Mutating a nanobody against an Actinomycetospora ANTAR domain-containing protein

The target was an ANTAR domain-containing protein from Actinomycetospora, possibly a single domain of it: MTMNDDDRPFDPRVHQAEGMLTARYGVPITEAAVMLRAWAARGDVTVPEMAAQVVGTLVVRRGNGHGGR

The starting binder was this nanobody, numbered sequentially along its chain: EVQLLESGGGLVQAGDSLRLSCAASGRTSDLFSMGWFRQAPGKEREFVAAILVELNITYYADSVKGRFTISRDNAKNTVYLQMNSLKPEDTAIYYCAAISRITSDGGTYPSDYNYWGQGTQVTVSS

Here is the predicted structure of the unmutated complex.
């Protein structure tokens, strides 16, 4: 595992969510990590719980090609 | 820009339910968050609930958790606030609001919101 401790690397959905936010919204990965944590805190859920919501929602939307081309 | 139109307010009895709707029109593809605020006479406008529309992530004020549910109909660009077990202290003007830019917060302060509806009155009699 080569991830730094800012991203809680032991939960793969956290990294997946951060990457999906970067691709969908065009923000750097470090800013996606900050956003994910802020949303989790505001929503009174854990960071992994928030990551699961992001992954589930953005997979369904099929973000075809924005940021990935 | 984005226009917001609330509907569904009215006079109800304590314990009743009421459903508010907020229809968004205009450049709605840019919306990041939609939410509800309320303002009772002589009080500051307070956060009720919000949804990060694309992400379908919801937030609630502690005073309404378990009683109110925010949801969205993507096909209609409409957000709903289902209000159950209403109490006289829920009496207020309810405002729909929206944010059009991704932000690091989910938008629980009125100053976070770019667009506002005109408000719909909810009155809960005891």
């Amino acid at each position: 595992m080569t991830m730094n401790d800012d991203d809680r690397p032991f939960d793969p959905r956290v990294h997946q969510a951060e990457g999906m936010l970067t691709a969908r919204y065009g923000v750097p990965i470090t800013e996606a990590a900050v956003m994910l944590r802020a949303w989790a805190a505001r929503g009174d859920v854990t960071v992994p719980e928030m990551a699961a919501q992001v992954v589930g929602t953005l997979v369904v939307r099929r973000g075809n090609g924005h940021g990935g081309r | 820009e984005v226009q917001l139109l609330e509907s569904g307010g009215g006079l109800v009895q304590a314990g009743d339910s009421l459903r508010l709707s907020c229809a968004a029109s205009g450049r709605t593809s840019d919306l990041f968050s939609m939410g509800w605020f309320r303002q009772a006479p002589g009080k500051e406008r307070e956060f009720v609930a919000a949804i990060l529309v694309e992400l379908n992530i919801t937030y609630y004020a502690d005073s309404v958790k378990g009683r109110f549910t925010i949801s969205r109909d993507n096909a209609k660009n409409t957000v709903y606030l289902q209000m159950n077990s209403l109490k006289p202290e829920d009496t207020a003007i309810y405002y729909c609001a929206a944010i059009s830019r991704i932000t690091s917060d989910g938008g629980t302060y009125p100053s976070d919101y770019n667009y506002w509806g005109q408000g719909t009155q909810v009155t809960v009699s005891s």

All structures and binding outcomes described here were computed, and none was measured in an experiment.

Trial 1 introduced Tyr59→Phe in the binder's CDR2 loop and Gly106→Phe in CDR3. Tyr59 had rested against the target's Trp39, Arg42 and Gly43, while Gly106 only grazed Trp39 and Arg42. The prediction was a better binder. Phe59 kept the same neighbors, suggesting that the tyrosine hydroxyl was dispensable, and Phe106 settled against Trp39. Either change could have supplied the gain. This variant became the template, the best design so far and the basis for further mutation.

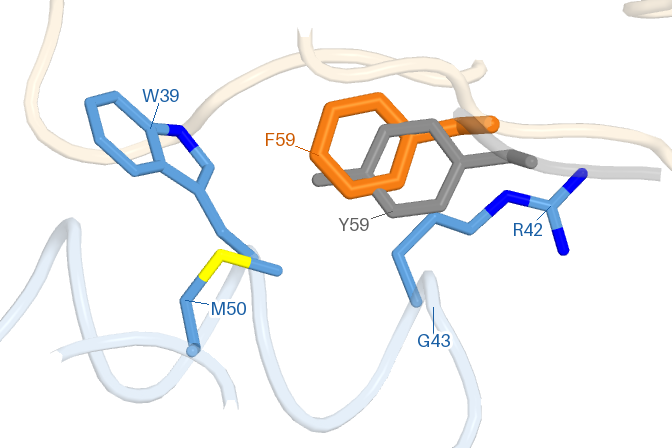
Tyr59→Phe, with the old side chain in gray, the new one in orange, and target residues Trp39, Arg42, Gly43 and Met50 in blue. These views use one predicted model apiece and draw its polar contacts as dashes; a bond that most other predictions lack is treated as absent in the text.

Trial 2 combined Leu52→Phe, Ile57→Thr, Ile102→Leu and Phe106→Asn. Leu52 and Phe106 had both leaned on the target's Trp39, Ile57 on Met50 and Gln53, and Ile102 on Tyr25, Met35 and Trp39. Together the mutations made predicted binding far weaker, and the binder could not be placed reliably on the target. Reshaping so much nonpolar surface at once probably spoiled the fit, though no single mutation could be blamed.

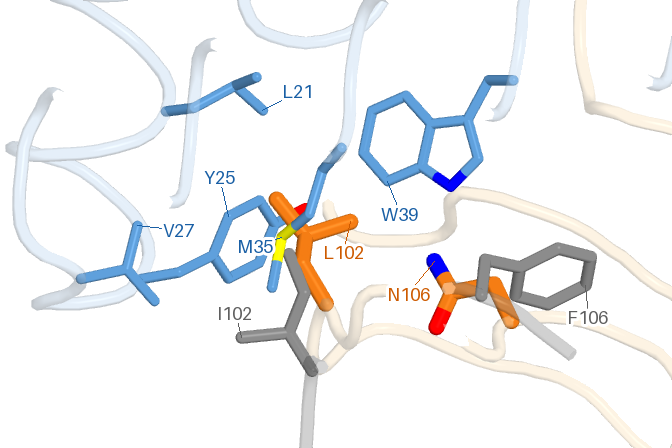
Ile102→Leu and Phe106→Asn, with target residues including Tyr25, Met35 and Trp39.

Trial 3 tested Ser104→Pro in CDR3, where the serine brushed the target's Glu31, Val34, Met35 and Ala38. Computationally, the variant bound comparably to the template, which was retained. Proline made only glancing contact with Met35 and Ala38, so the loop apparently tolerated a rigid ring without profiting from it.

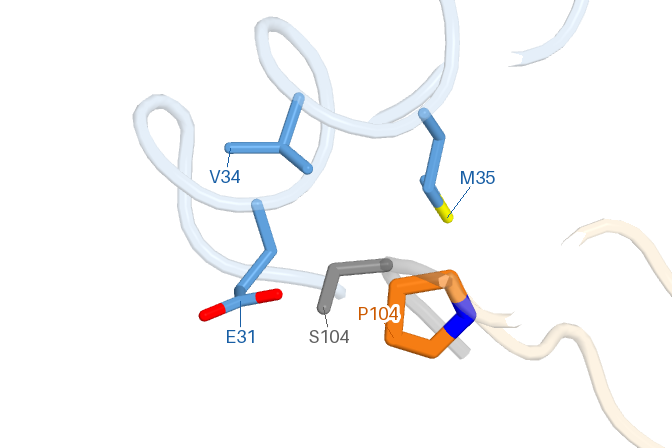
Ser104→Pro, with target residues Glu31, Val34 and Met35.

Trial 4 paired Ser104→Pro, at that same lightly touching position, with Asn56→Leu in CDR2. Asn56 had no lasting target contact in the template. Evaluated against the target, the variant showed essentially no change in predicted affinity and was set aside. Leu56 skimmed the target's Arg61, and Pro104 skimmed Glu31 and Met35. Neither seemed to bury enough surface to matter.

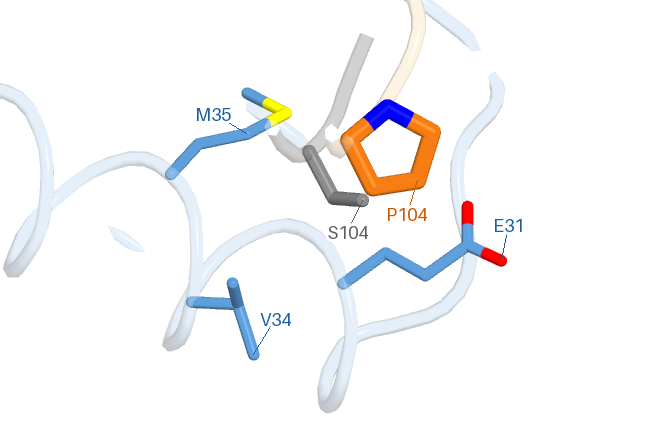
Ser104→Pro in the double mutant, with target residues Glu31, Val34 and Met35.

Trial 5 made Asp105→Asn in CDR3. The aspartate had formed a salt bridge with the target's Arg42 in the starting design, but had no steady partner in the template. The prediction was no real change in binding, and the template stood. Asparagine also found no partner, so the charge was evidently doing little.

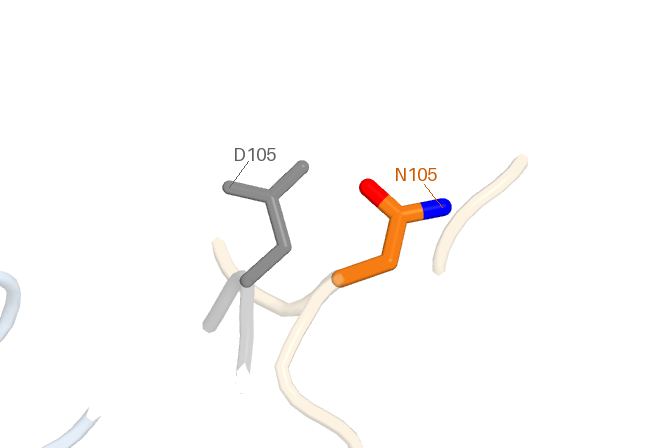
Asp105→Asn, with no target residue near enough to be shown.

Trial 6 made Glu54→Gln in CDR2. The glutamate lay against the target's Arg24 and Arg61 and formed salt bridges with both. It also made a hydrogen bond to Tyr25 and a backbone hydrogen bond with Arg61. The mutation made predicted binding weaker and was discarded. Gln54 retained only a hydrogen bond to Arg24. Because glutamine is nearly the same size as glutamate but neutral, the loss pointed to a need for negative charge between these arginines.

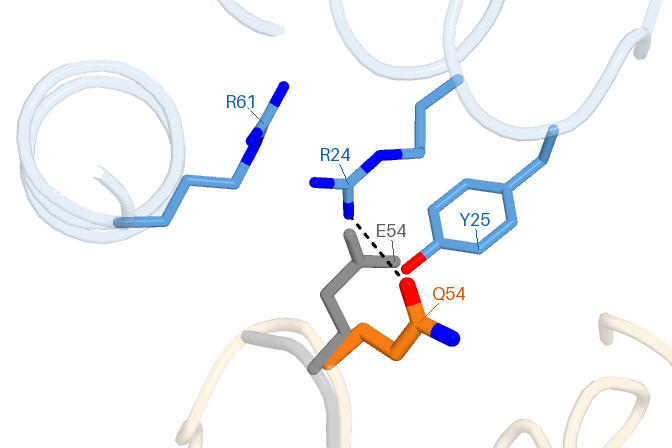
Glu54→Gln, with target residues Arg24, Tyr25 and Arg61.

Trial 7 combined Glu54→Gln with Leu55→Gly, Phe59→Gln and Ile102→Asp. Glu54 had bridged the target's Arg24 and Arg61, while Leu55 contacted Trp39 and Leu58 and made a backbone hydrogen bond with Thr57. Phe59 had covered Trp39, Arg42 and Gly43, and Ile102 had met Tyr25, Met35 and Trp39. Computationally, this binder compared very unfavorably with the template, and no dependable bound arrangement emerged. Beyond losing the salt bridges, it had probably stripped the nonpolar cover from Trp39 and put a charge where burial would be costly. The individual effects could not be separated.

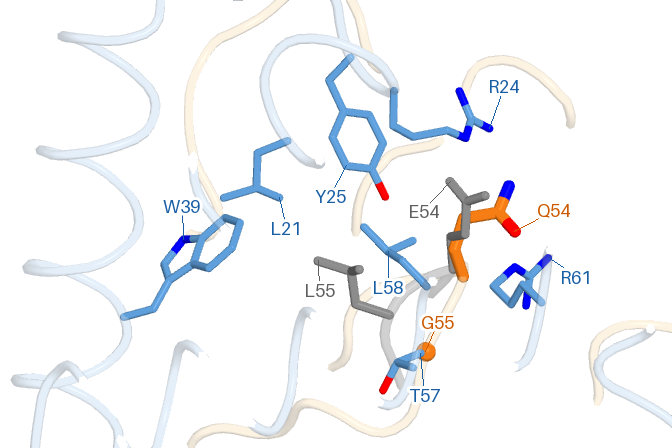
Glu54→Gln and Leu55→Gly, with the variant overlaid on the template's pose near target residues Arg24, Trp39, Leu58 and Arg61.

Trial 8 introduced Ile102→Trp and Ser104→Tyr in CDR3. Ile102 had nestled among the target's Tyr25, Met35 and Trp39, and Ser104 had lightly touched the helix from Glu31 to Ala38. The variant showed a loss in predicted affinity and was dropped. Trp102 lay against Val27 instead of the isoleucine's partners, and Tyr104 met Glu31. The indole was probably too large for the original niche, although the tyrosine may also have contributed.

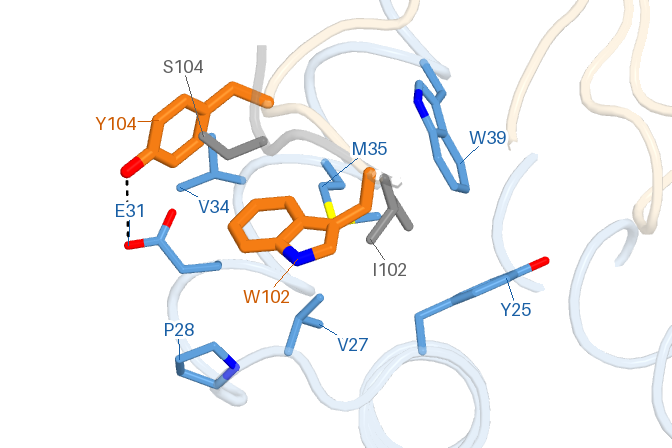
Ile102→Trp and Ser104→Tyr, with target residues including Tyr25, Val27, Glu31, Met35 and Trp39.

Trial 9 paired Phe59→Met with Ser104→Trp, replacing the ring that covered the target's Trp39, Arg42 and Gly43 and the serine that brushed Glu31, Val34, Met35 and Ala38. The prediction was a worse binder, so the template stayed. Met59 held no steady contact, Trp104 rested on Val34, and the binder's Ile57 now reached Trp39. A flexible methionine may have been a poor substitute for a flat ring, but bulk at position 104, shared with the preceding variant, was another possible cause.

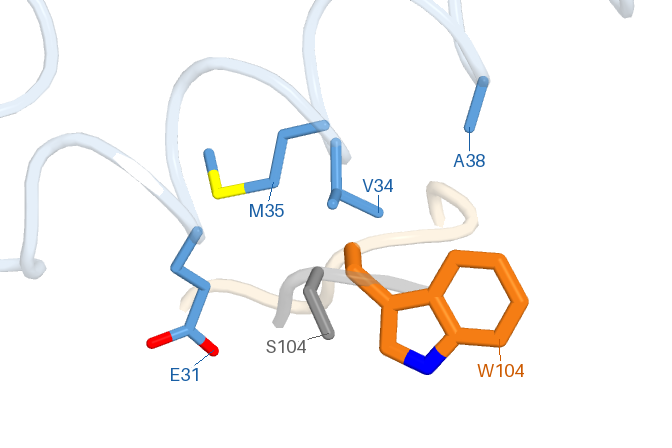
Ser104→Trp, with target residues Glu31, Val34, Met35 and Ala38.

Trial 10 made Ile57→Phe and Phe59→Tyr in CDR2. Ile57 had sat against the target's Met50 and Gln53, and Phe59 against Trp39, Arg42 and Gly43. The pair made predicted binding weaker and was not kept. Phe57 contacted Trp39, Gly43 and Met50, leaving Tyr59 with only Arg42. Since tyrosine had reached Trp39 and Gly43 in the starting design, the new ring at position 57 may have crowded its neighbor out.

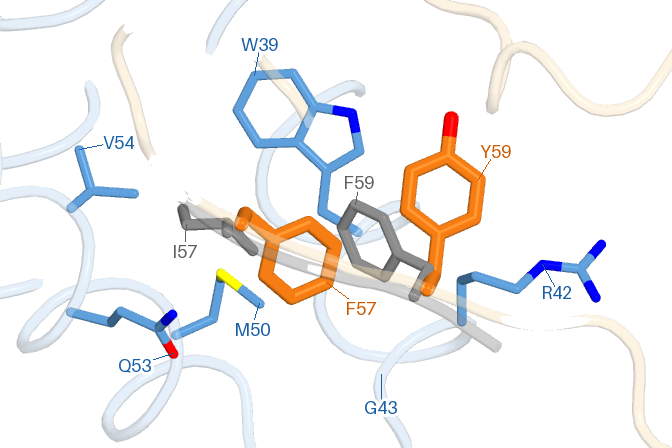
Ile57→Phe and Phe59→Tyr, with target residues including Trp39, Arg42, Gly43, Met50 and Gln53.

Trial 11 combined Ser33→Thr in CDR1 with Ser104→Pro, Phe106→Gly and Thr108→Ile in CDR3. Ser33 had no steady target contact and Ser104 only faint ones, whereas Phe106 lay on the target's Trp39 and Thr108 on Arg42. Computationally, this binder compared favorably with the template and replaced it. Thr33 remained out of contact, Pro104 made a backbone hydrogen bond with Trp39, Gly106 grazed Trp39, and Ile108 lay along Arg42. Isoleucine may have suited the nonpolar stem of that arginine, and glycine may have let the loop resettle. Proline alone had made no difference earlier, so the gain presumably came from the other mutations or from the combination. The ring at position 106 was evidently not essential.

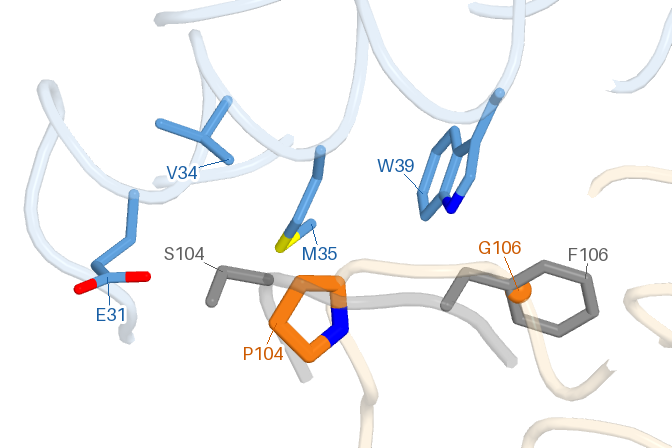
Ser104→Pro and Phe106→Gly, with target residues Glu31, Val34, Met35 and Trp39.

Trial 12 repeated Asp105→Asn in the new template, where Asp105 made a backbone hydrogen bond with the target's Arg42. The variant showed no appreciable change in predicted affinity and was not adopted. Asn105 preserved the bond, which apparently did not depend on side-chain charge.

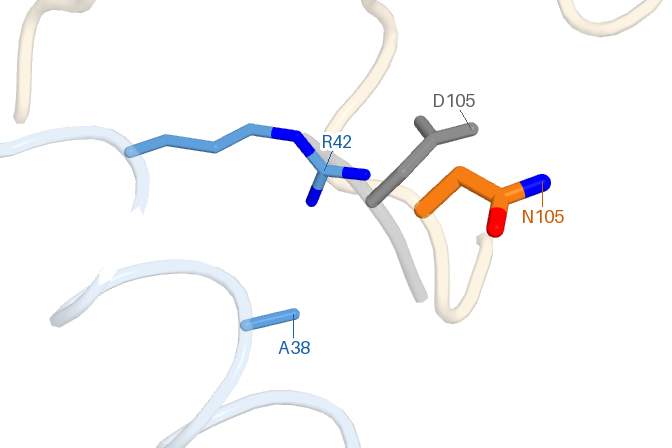
Asp105→Asn, with target residues Ala38 and Arg42.

Trial 13 tested Asn56→Leu alone, at a position just within reach of the target's Gln53. The prediction was again little change in binding, and the template remained. Leu56 formed a backbone hydrogen bond with Gln53, and the binder's Ile102 picked up a contact with Val27. Added contacts thus did not necessarily mean a better design.

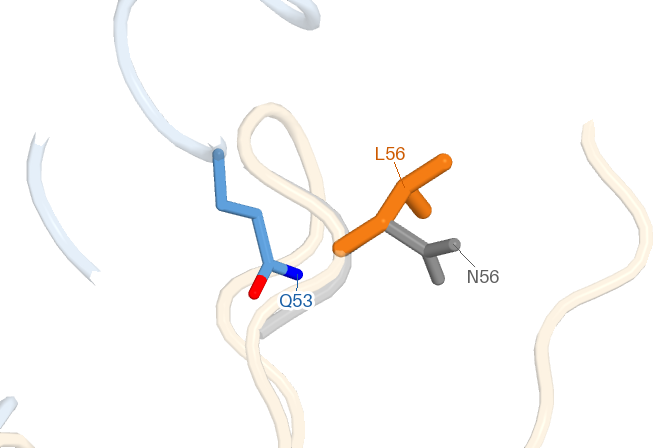
Asn56→Leu, with target residue Gln53.

Trial 14 introduced Thr103→Lys and Gly106→Ser in CDR3. Both old residues had lightly touched the target's Trp39, and Thr103 had also brushed Met35. The mutations made predicted binding weaker and were discarded. Lys103 found no steady partner, while Ser106 met Arg42. Elsewhere, the binder's Ile102 lost its hold on Tyr25 and Met35, and its Lys65 lost a salt bridge with the target's Asp44. The loop had probably shifted, though which mutation moved it was unclear.

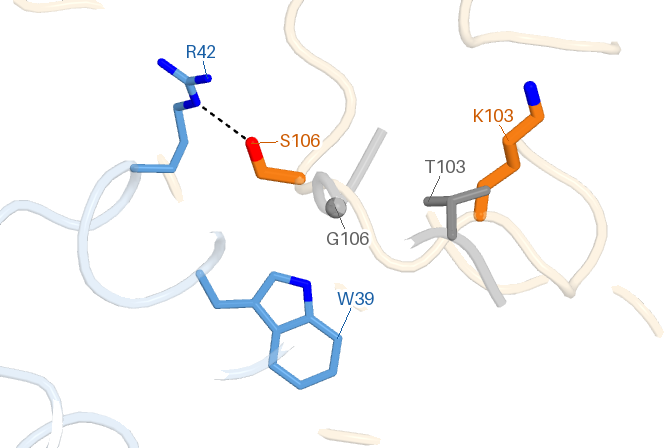
Thr103→Lys and Gly106→Ser, with target residues Trp39 and Arg42.

Trial 15 made Ile99→Thr near the base of CDR3, where the isoleucine had no lasting target contact. Computationally, the variant bound more favorably than the template and took its place. Thr99 also stayed clear of the target, but the binder's Thr103 gained a backbone hydrogen bond with Trp39. The benefit was probably indirect, arising from how the loop was supported.

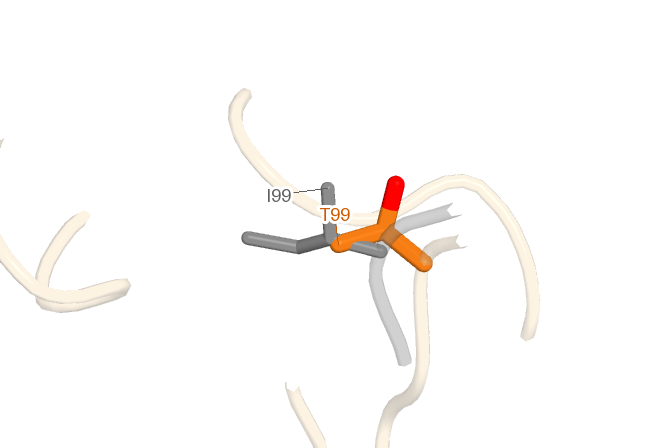
Ile99→Thr, with no target residue near enough to be shown.

Trial 16 tested Pro104→Gly, replacing a residue that made a backbone hydrogen bond with the target's Trp39. The variant showed about the same predicted affinity, so proline was retained. Glycine made the same bond, suggesting that the main chain mattered more here than the ring.

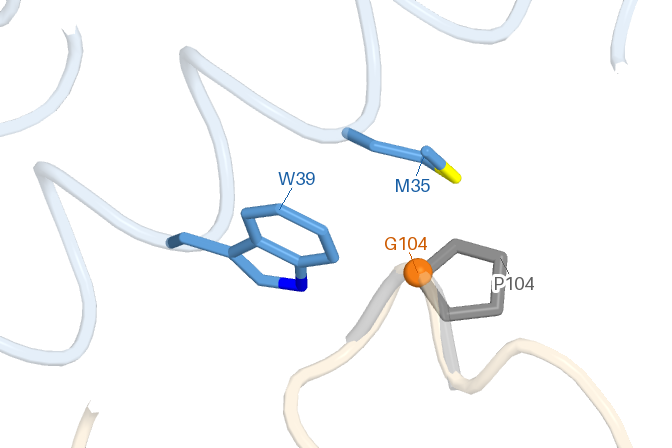
Pro104→Gly, with target residues Met35 and Trp39.

The best design was therefore the variant from trial 15, which had a confidently modelled interface and was predicted to bind far better than the starting nanobody. It carried Ser33→Thr, Tyr59→Phe, Ile99→Thr, Ser104→Pro and Thr108→Ile, with position 106 back at glycine.

Its sequence was: EVQLLESGGGLVQAGDSLRLSCAASGRTSDLFTMGWFRQAPGKEREFVAAILVELNITFYADSVKGRFTISRDNAKNTVYLQMNSLKPEDTAIYYCAATSRITPDGGIYPSDYNYWGQGTQVTVSS

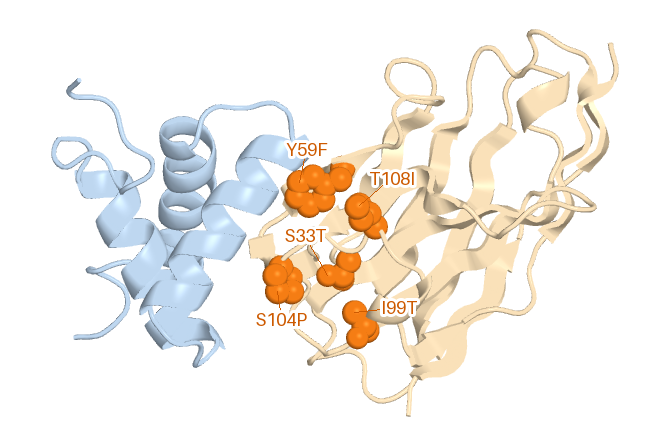
The final complex, with the target in pale blue, the binder in pale orange, and side chains that differ from the start as orange spheres.

Overall, the predictions favored a nonpolar surface around the target's Trp39, supplied by the binder's Phe32, Leu52, Leu55 and Phe59, with backbone hydrogen bonds from positions 103 and 104. They favored a negative charge at position 54, facing the target's Arg24 and Arg61, and this was the clearest side-chain requirement shown by a single mutation. The best design also had a flat ring at 59 and branched aliphatic side chains at 57 against Met50 and Gln53, at 102 against Tyr25 and Met35, and at 108 against Arg42. Threonine was preferred to isoleucine at 99, while positions 56 and 105 tolerated the substitutions tried.

The predictions disfavored neutralizing Glu54 and, most strongly, replacing several of the nonpolar contact residues at once. Large aromatic residues at 57, 102 or 104, methionine at 59, and lysine at 103 with serine at 106 also appeared in poorer designs, although these were tested only in combination.